The target is a copper-binding protein.

Target sequence: MINTIQAHVIGASRYSMDNGVKGAKVTIMQPSAQDNENQLGNQVSTMSAPYEILDQLHAFAPHMPCPLELDIEFRASGGKATMHVLAARKPSATGGQQQPASNGDKK

Starting antibody Fv, numbered sequentially along each chain: VH: QVQLVQSGAEVKKTGSSVKVSCKASGYFSDIFIFHWVRQAPGQALEWMGHFFIFFNQKKYNDKFKGRVTLTVDRSMSTAYMELSSLRSEDTAMYYCKTYLYDRDYWGQGTMVTVSS VL: DIVMTQSPDSLAVSLGERATINCKSSQSLYYPKKKKNLLTWYQQKPGQPPKLLIYWASTRASGVPDRFSGSGSGTDFTLTISSLQAEDVAVYYCQNDLNNTVTFGQGTKVEIK

Modelled complex:
Amino acid sequence: MINTIQAHVIGASRYSMDNGVKGAKVTIMQPSAQDNENQLGNQVSTMSAPYEILDQLHAFAPHMPCPLELDIEFRASGGKATMHVLAARKPSATGGQQQPASNGDKK
Amino acid sequence: QVQLVQSGAEVKKTGSSVKVSCKASGYFSDIFIFHWVRQAPGQALEWMGHFFIFFNQKKYNDKFKGRVTLTVDRSMSTAYMELSSLRSEDTAMYYCKTYLYDRDYWGQGTMVTVSS
Amino acid sequence: DIVMTQSPDSLAVSLGERATINCKSSQSLYYPKKKKNLLTWYQQKPGQPPKLLIYWASTRASGVPDRFSGSGSGTDFTLTISSLQAEDVAVYYCQNDLNNTVTFGQGTKVEIK
């Protein structure tokens, strides 16, 4: 299942190992739950992504942290549920609706 | 293994509201999303909305705009669906579901009967 | 919204014979980043919640007998039961897994002839 969400993206990094293994990580922040007395400010999470995700994120780098629309895939790894970012784009004006065409966005 | 147990059947009058609960046994911290789906007698499945818990984000089927409220109580490991301003055509079986570890998990269903 | 249309609405098939159910979407369900068509098939027996059969158009879910197969791409998809068994009497639904709005086909009832 693929889910589209909005998140404040702080940044991303990618790696390419000598053995040909490639990947990326996308880092987001979320406000702490207001009723959680054990948290303050924003909480940070890192999700895996394909190496090519930075190609989609380059145009947004000067504006980070910024809200982006992310496509998320659920995965199982080591008996734990994880999330993987498949794609990133500018948020739509109507809260997550995707436009058919855009200037230079990957479509 | 996840098990979703829903609240019991309800009989409601038109104009009232119903709140259906969906309790997850085990692994609630691994559940990222709940979906709610209903089925009127002899009819097709109809998606009502979802709650993406990790991001605190909800989406609703526009057909139900303004009548459906999805919530979660993490301390009770329970998701809730509230449908307001009930009509007779809201008579249906209501299901919660999640996707976890490459499997679908469905609640047993909650029959809601709406009469005048 | 993506409209999902199934055909036929009902189907009577003799035991051991092939059953074929078609599903058509109003838009392509192809998701390039996965190179997959995001279509799901469910089986629902009377008095039970739906059971996952096929995801990504052609991948059988765990524990689903291999007489169930999915095929198709883009907008046209097929669920095939190669040799109908008595326990396969059910209503079958296709579902769009693409985008933030989930839609179901109207269902196809499969009966023994």

All structures and binding outcomes described here are computed predictions, and none has been measured.

## Step 1: VL 31 and 99

VL Tyr31Thr with VL Asn99Asp is expected to reduce affinity. In CDR-L1, Tyr31 packs against target Ile2, Asp71 and Leu86 and hydrogen-bonds to Asp71, whereas the short threonine holds no stable contact. Position 99 only grazes the target in either form. The pose shifts, and VL Lys34 loses its salt bridge to target Glu73. The starting sequence remains the working design.

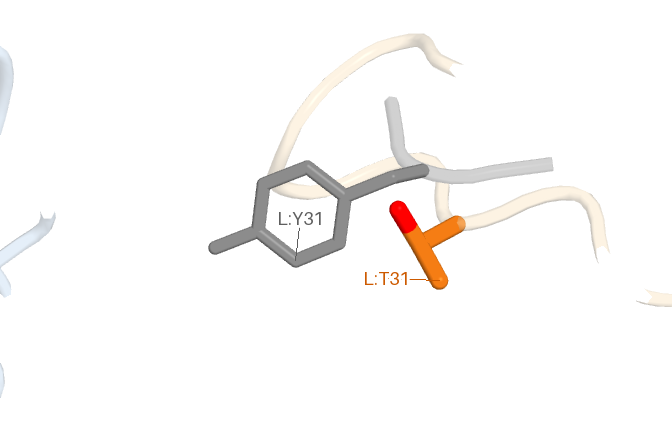
VL Tyr31Thr, with the old binder overlaid on the new pose and no target residue near enough to draw; close-ups show old side chains in gray, new ones in orange and target residues in blue. Here and below, any dashes link polar atoms that lie close in one sampled model; some don't hold up in repeat predictions, and the text doesn't count them.

## Step 2: VH 101 and VL 33

Combining VH Tyr101His and VL Lys33Gln is expected to leave affinity about the same. Histidine in CDR-H3 retains the hydrogen bond to the target Gly79 backbone and the packing on Ala81, but loses Ala76 and Lys80. New contacts, including VL Gln33 against target Ala87, may compensate. Neither mutation is kept.

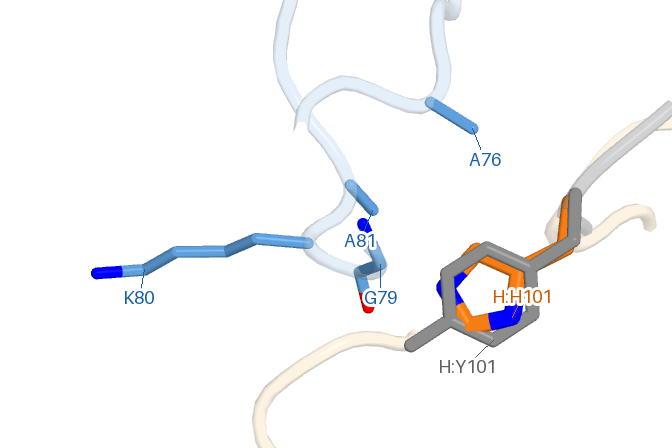
VH Tyr101His with target Ala76, Gly79, Lys80 and Ala81.

## Step 3: VH 101 and VL 31

VH Tyr101Asn and VL Tyr31Thr together are expected to reduce affinity sharply. No reliable pose emerges, so new contacts cannot be assigned. Removing both rings plausibly weakens separate footholds, around target Ala81 and Ile2. The pair is discarded.

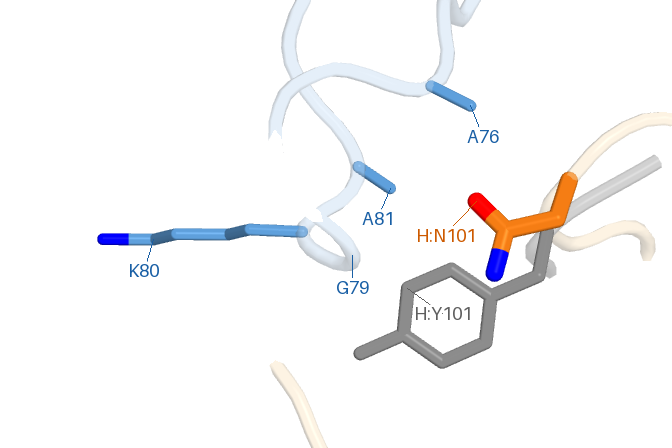
VH Tyr101Asn with target Ala76, Gly79, Lys80 and Ala81.

## Step 4: CDR-H2 and VL 97

With VH Phe52Tyr, Phe54Leu and Phe55Tyr plus VL Asp97Ser, a large reduction in affinity is expected. The binding position again becomes uncertain. The original phenylalanines cover a largely nonpolar patch that includes target Ile5, Ile28, Phe74 and Met83. Burying hydroxyls there may be costly, although no single mutation can be blamed. The working design stands.

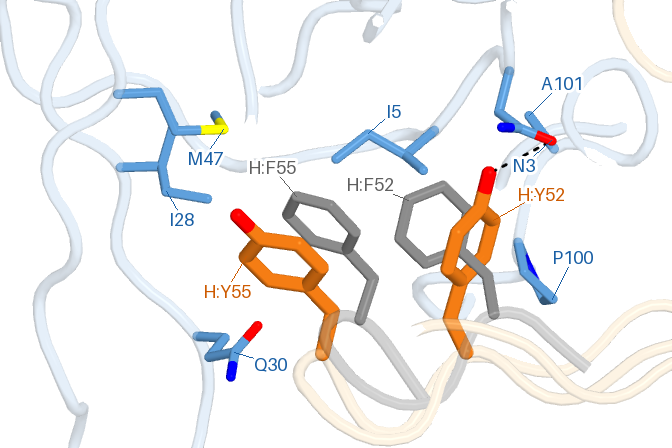
VH Phe55Tyr and Phe52Tyr with target Asn3, Ile5, Ile28, Gln30 and Met47.

## Step 5: VH 31 and VL 55

VH Ile31Lys with VL Tyr55Leu is expected to enhance affinity. In CDR-H1, lysine reaches target Phe74, probably through its long hydrocarbon stem, where isoleucine had no stable contact. Framework position 55 makes no lasting contact before or after. As the pose shifts, VH Phe32 releases the target, while VH Ile33 gains target Asn3 and VL Trp56 gains target Ile2. Both mutations enter the working design, their contributions unresolved.

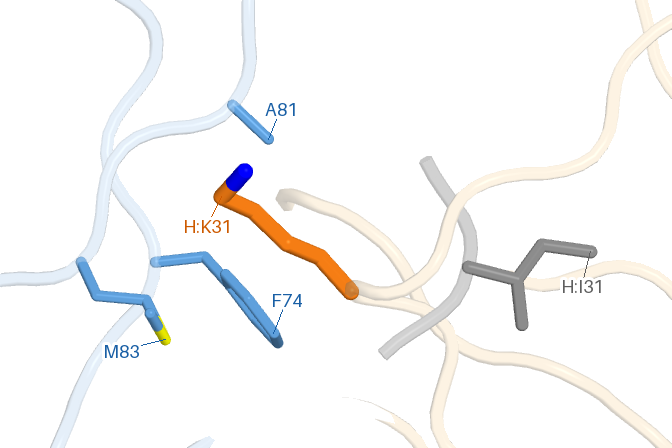
VH Ile31Lys with target Phe74, Ala81 and Met83, the old binder overlaid on the new pose.

## Step 6: VH 54, 99, 100 and VL 31

The set VH Phe54Lys, Tyr99Lys and Leu100Ile with VL Tyr31Arg is expected to reduce affinity greatly. Lys54 preserves the backbone hydrogen bond to target Gln30 but loses Ser45, Lys99 leaves target Met1, and position 100 stays marginal. Arg31 trades the tyrosine's contacts for a salt bridge to target Glu73 in a shifted pose. That charge pair apparently cannot repay the lost aromatic packing, and the set is dropped.

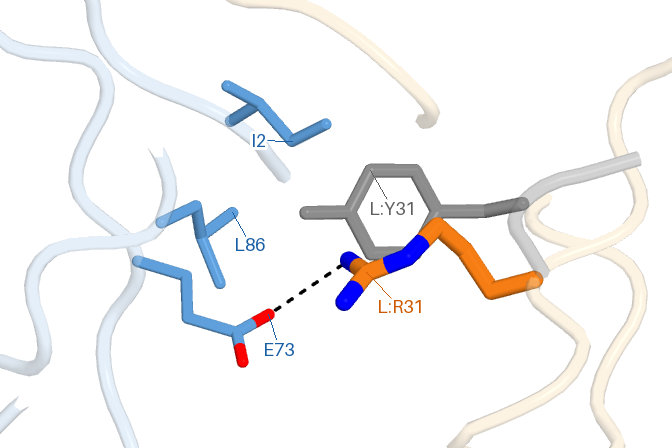
VL Tyr31Arg with target Ile2, Glu73 and Leu86, the old binder overlaid on the new pose.

## Step 7: VL 31 and 100

For VL Tyr31Gln with VL Asn100Thr, a steep reduction in affinity is expected. Glutamine still touches target Ile2 but loses Asp71 and Leu86. In CDR-L3, threonine packs on target Asn3 and Thr4 without asparagine's hydrogen bond to the Thr4 backbone. The pose moves, perhaps because both polar anchors are gone. Neither mutation is retained.

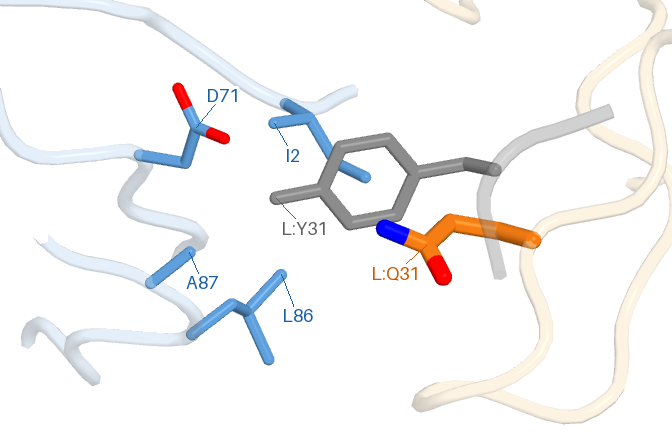
VL Tyr31Gln with target Ile2, Asp71, Leu86 and Ala87.

## Step 8: VH 54 and 58

VH Phe54Asp paired with VH Lys58Arg is expected to reduce affinity. The backbone hydrogen bond from position 54 to target Gln30 survives, but packing on Ser45 and Met83 disappears. A small charged group is probably a poor substitute for a ring beside methionine. Position 58 has no stable contact either way, and the working design is unchanged.

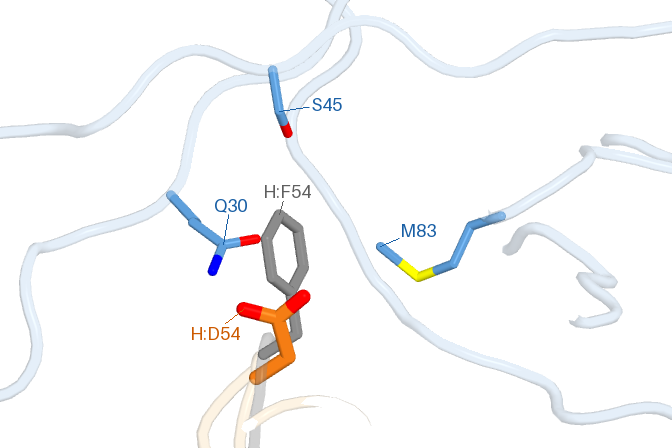
VH Phe54Asp with target Gln30, Ser45 and Met83.

## Step 9: VH 52 and VL 31

Introducing VH Phe52Leu and VL Tyr31Pro is expected to reduce affinity. Leucine holds target Asn3 but gives up Ile5 and Phe74, and proline keeps none of the tyrosine's contacts. The pose shifts, and either loss could account for the result. Both mutations are set aside.

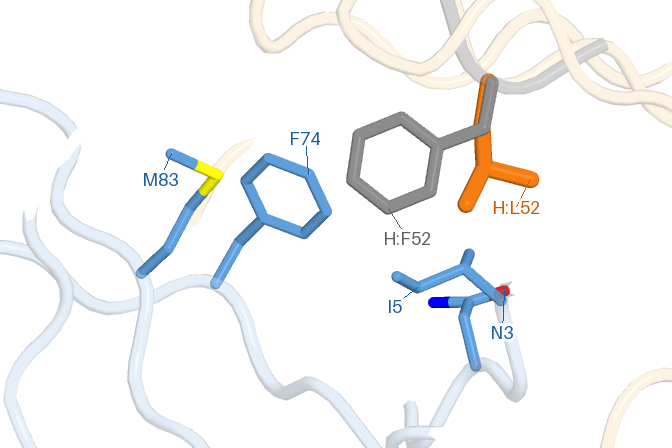
VH Phe52Leu with target Asn3, Ile5, Phe74 and Met83.

## Step 10: VH 33 and 52

VH Ile33Val with VH Phe52Ile is expected to enhance affinity. Valine keeps target Phe74 while releasing Asn3, and isoleucine maintains the ring's packing on target Asn3, Ile5 and Phe74. In the adjusted pose, VH Phe54 also reaches target Phe74 and VL Lys33 meets target Leu86. The smaller, beta-branched pair may let neighboring residues settle closer. Both join the working design.

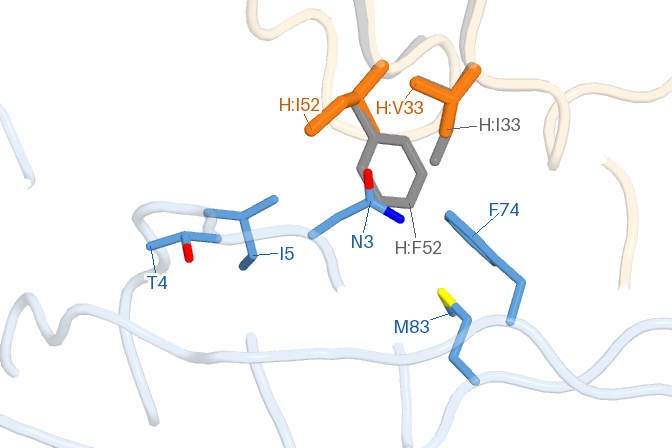
VH Phe52Ile and Ile33Val with target Asn3, Thr4, Ile5, Phe74 and Met83.

## Step 11: VL 32 and 99

After VL Pro32Ile and VL Asn99Gln, affinity is expected to be essentially unchanged. Neither position engages the target consistently before or after, which fits the outcome, although VL Lys33 picks up target Ala87. The pair is not carried forward.

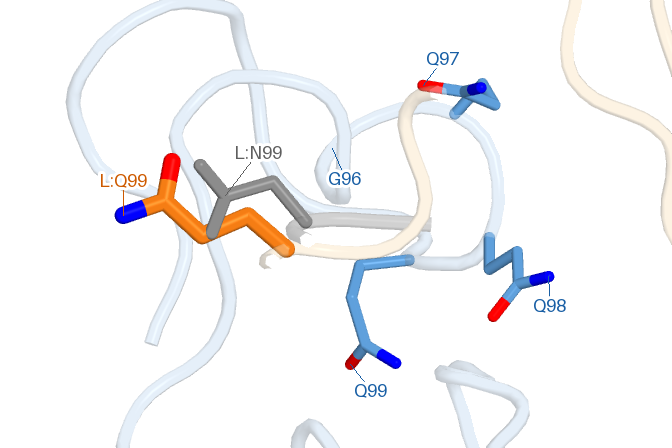
VL Asn99Gln with target Gly96, Gln97, Gln98 and Gln99.

## Step 12: VL 31, 38, 56 and 100

Together, VL Tyr31Phe, Leu38Ile, Trp56Leu and Asn100Thr are expected to reduce affinity. Phe31 preserves the ring's packing, Ile38 stays on target Ile2, and Leu56 gives up only glancing contacts. However, the hydrogen bonds to target Asp71 and the Thr4 backbone both vanish, and the pose shifts. Packing alone therefore seems insufficient here, though the mutations are not tested separately. The working design stays as it is.

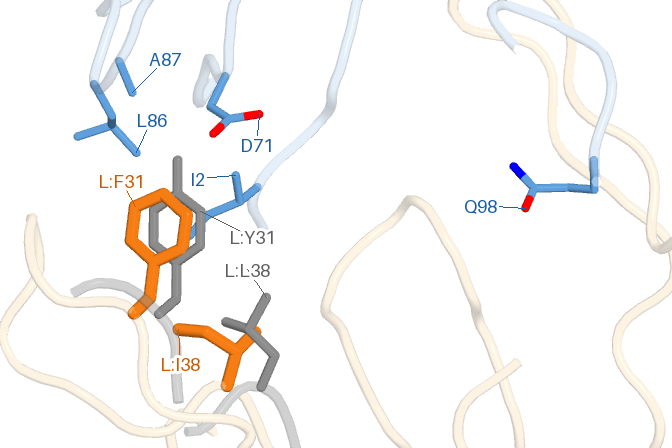
VL Tyr31Phe and Leu38Ile with target Ile2, Asp71, Leu86 and Ala87.

## Step 13: VH 32 and VL 33

The pairing of VH Phe32Met and VL Lys33Tyr is expected to enhance affinity. Lysine touches only target Leu86, whereas the broad tyrosine ring also covers target Ala87 and Gln56, a helix residue. VH position 32 has no stable contact in either form. The wider CDR-L1 footprint is a plausible explanation, though not an isolated one, and both mutations are adopted.

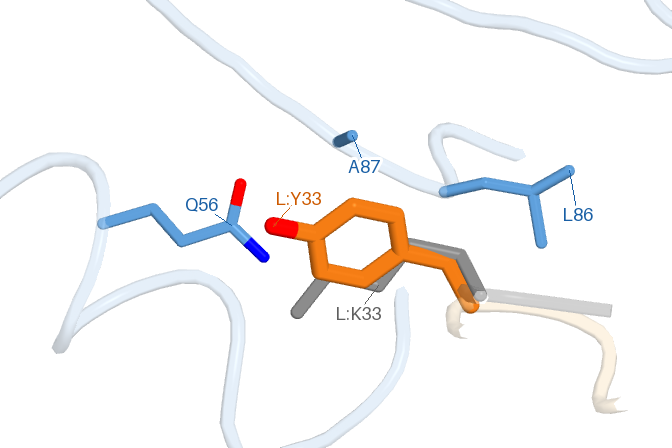
VL Lys33Tyr with target Gln56, Leu86 and Ala87.

## Step 14: VH 56 and VL 31

VH Asn56Leu with VL Tyr31Leu is expected to reduce affinity. Leu56 gains packing and a backbone hydrogen bond with target Ala101, but Leu31 merely brushes target Ile2. VL Tyr33 takes over the hydrogen bond to target Asp71 while losing Gln56, suggesting that it cannot do the work of both tyrosines. The pair is not kept.

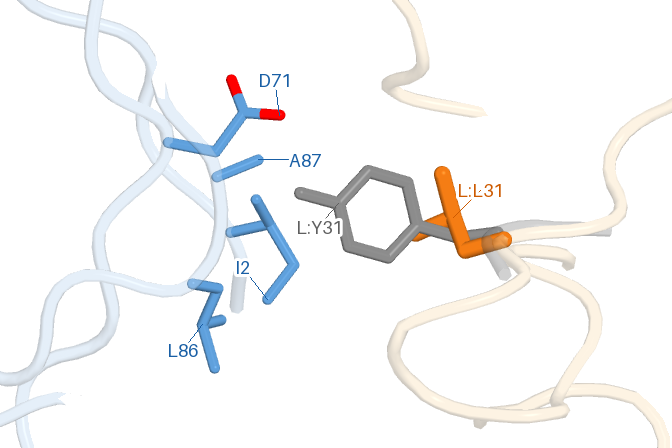
VL Tyr31Leu with target Ile2, Asp71, Leu86 and Ala87.

## Step 15: VH 53, 100, 101 and VL 98

With VH Ile53Val, Leu100Phe and Tyr101Leu plus VL Leu98Tyr, enhanced affinity is expected. Phe100 gains packing on target Ala81. Leu101 retains target Ala76 and Ala81 and exchanges Arg75 for Gly79 and Lys80. Positions 53 and 98 form no lasting contacts. A closer nonpolar fit of CDR-H3 may outweigh losses elsewhere, including VH Ile52 leaving target Ile5. The whole set passes into the working design.

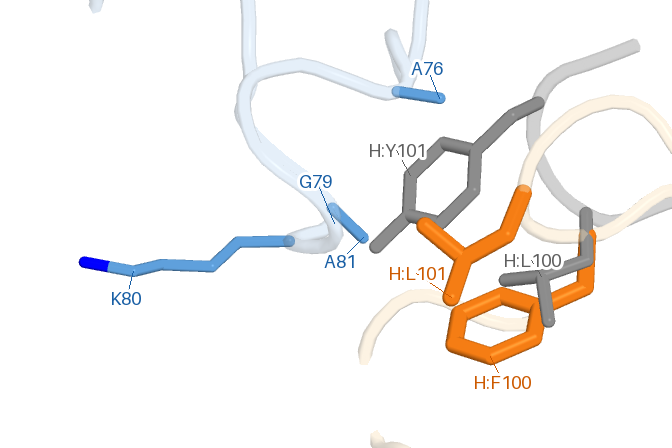
VH Tyr101Leu and Leu100Phe with target Ala76, Gly79, Lys80 and Ala81, the old binder overlaid on the new pose.

## Step 16: VH 31 and 52

VH Lys31Leu with the reversion VH Ile52Phe is expected to reduce affinity. Leucine touches target Phe74, Ala81 and Met83 just as lysine does, and phenylalanine regains target Ile5, so the local contacts do not explain the result. VH Leu101 does lose target Gly79 and Lys80, which may contribute. The working design keeps Lys31 and Ile52.

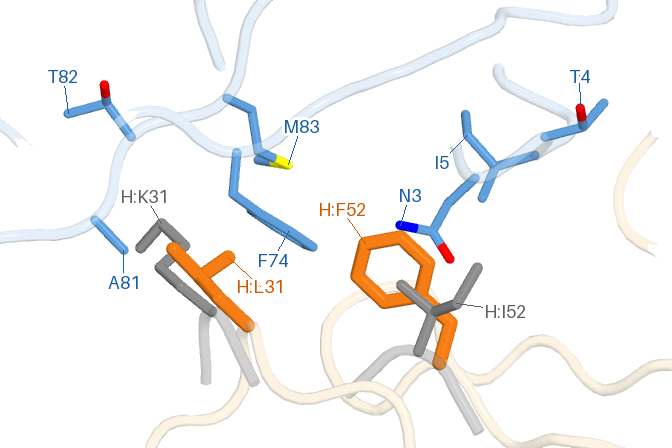
VH Ile52Phe and Lys31Leu with target Asn3, Ile5, Phe74, Ala81 and Met83.

## Step 17: VH 55, 56 and VL 55, 100

Reduced affinity is expected from VH Phe55Tyr and Asn56Phe with VL Leu55Ile and Asn100Asp. VH Tyr55 loses target Gln30 but stays on Ile5, Ile28, Ile72 and Met83, a greasy setting that may disfavor its hydroxyl. VL Asp100 preserves the hydrogen bond to the target Thr4 backbone, and the other positions touch little or nothing. The contacts leave the cause uncertain, and the set is discarded.

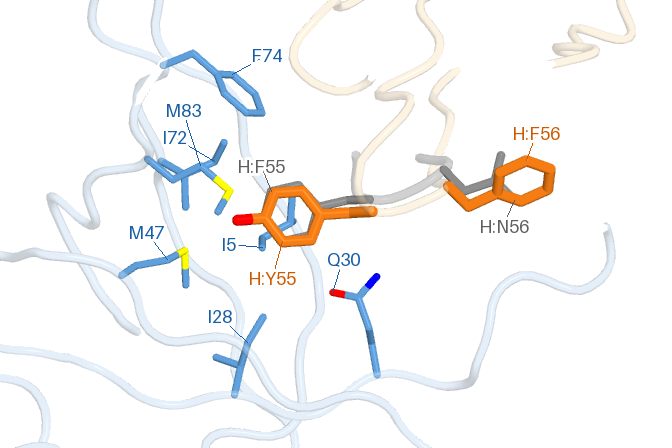
VH Phe55Tyr and Asn56Phe with target Ile5, Ile28, Gln30, Ile72 and Met83.

## Step 18: VH 57 and VL 100

VH Gln57Phe combined with VL Asn100Val is expected to reduce affinity. Phenylalanine adds packing on target Ala101 and Asn103 but cannot reproduce glutamine's hydrogen bond to the target Gln6 backbone. Valine loses target Thr4 altogether. Exposed backbone groups on this strand probably need polar partners, and neither mutation is retained.

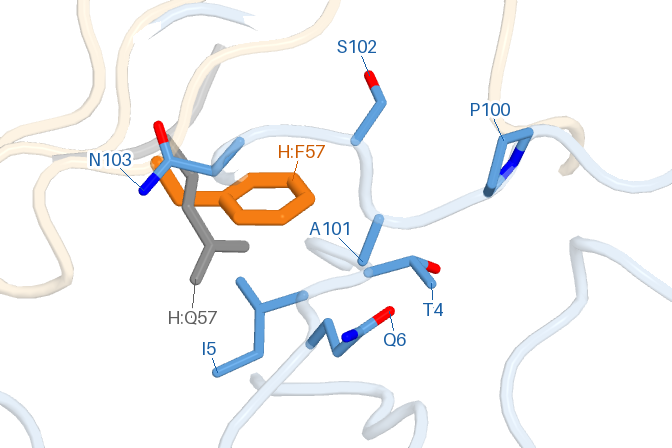
VH Gln57Phe with target Thr4, Ile5, Gln6, Ala101 and Asn103.

## What the predictions favor

The best design combines steps 5, 10, 13 and 15. It has a confidently modelled interface and is expected to enhance affinity greatly over the start.

Final sequence: VH: QVQLVQSGAEVKKTGSSVKVSCKASGYFSDKMVFHWVRQAPGQALEWMGHFIVFFNQKKYNDKFKGRVTLTVDRSMSTAYMELSSLRSEDTAMYYCKTYFLDRDYWGQGTMVTVSS VL: DIVMTQSPDSLAVSLGERATINCKSSQSLYYPYKKKNLLTWYQQKPGQPPKLLILWASTRASGVPDRFSGSGSGTDFTLTISSLQAEDVAVYYCQNDYNNTVTFGQGTKVEIK

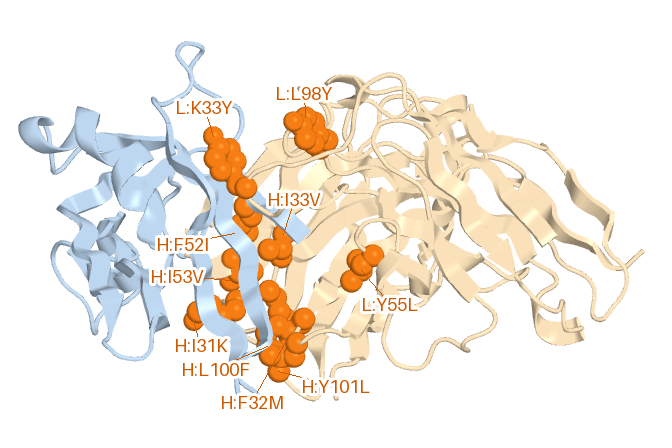
The whole final complex, with the target in pale blue, the binder in pale orange and side chains that differ from the start as orange spheres.

Because mutations always come in groups, preferences at single positions are inferences. In VH, the predictions favor nonpolar coverage of the target's strands: Phe54 and Phe55 around target Met83, Ile5 and Ile28, and compact Val33 and Ile52 beside the long Lys31 at target Phe74. Hydrophobic VH Phe100 and Leu101 suit the segment from target Ala76 to Ala81.

In VL, they favor Tyr31, which combines packing on target Ile2 and Leu86 with a hydrogen bond to Asp71; every variant replacing it fares worse. VL Tyr33 extends coverage to target Gln56 and Ala87, and VL Lys34 pairs with target Glu73. The amides of VL Asn100 and VH Gln57 suit the target backbone at Thr4 and Gln6.

The predictions argue against charges at VH 54, hydroxyls at VH 52 and 55, and trading these hydrogen bonds for packing alone, even when new contacts appear around target Ala101.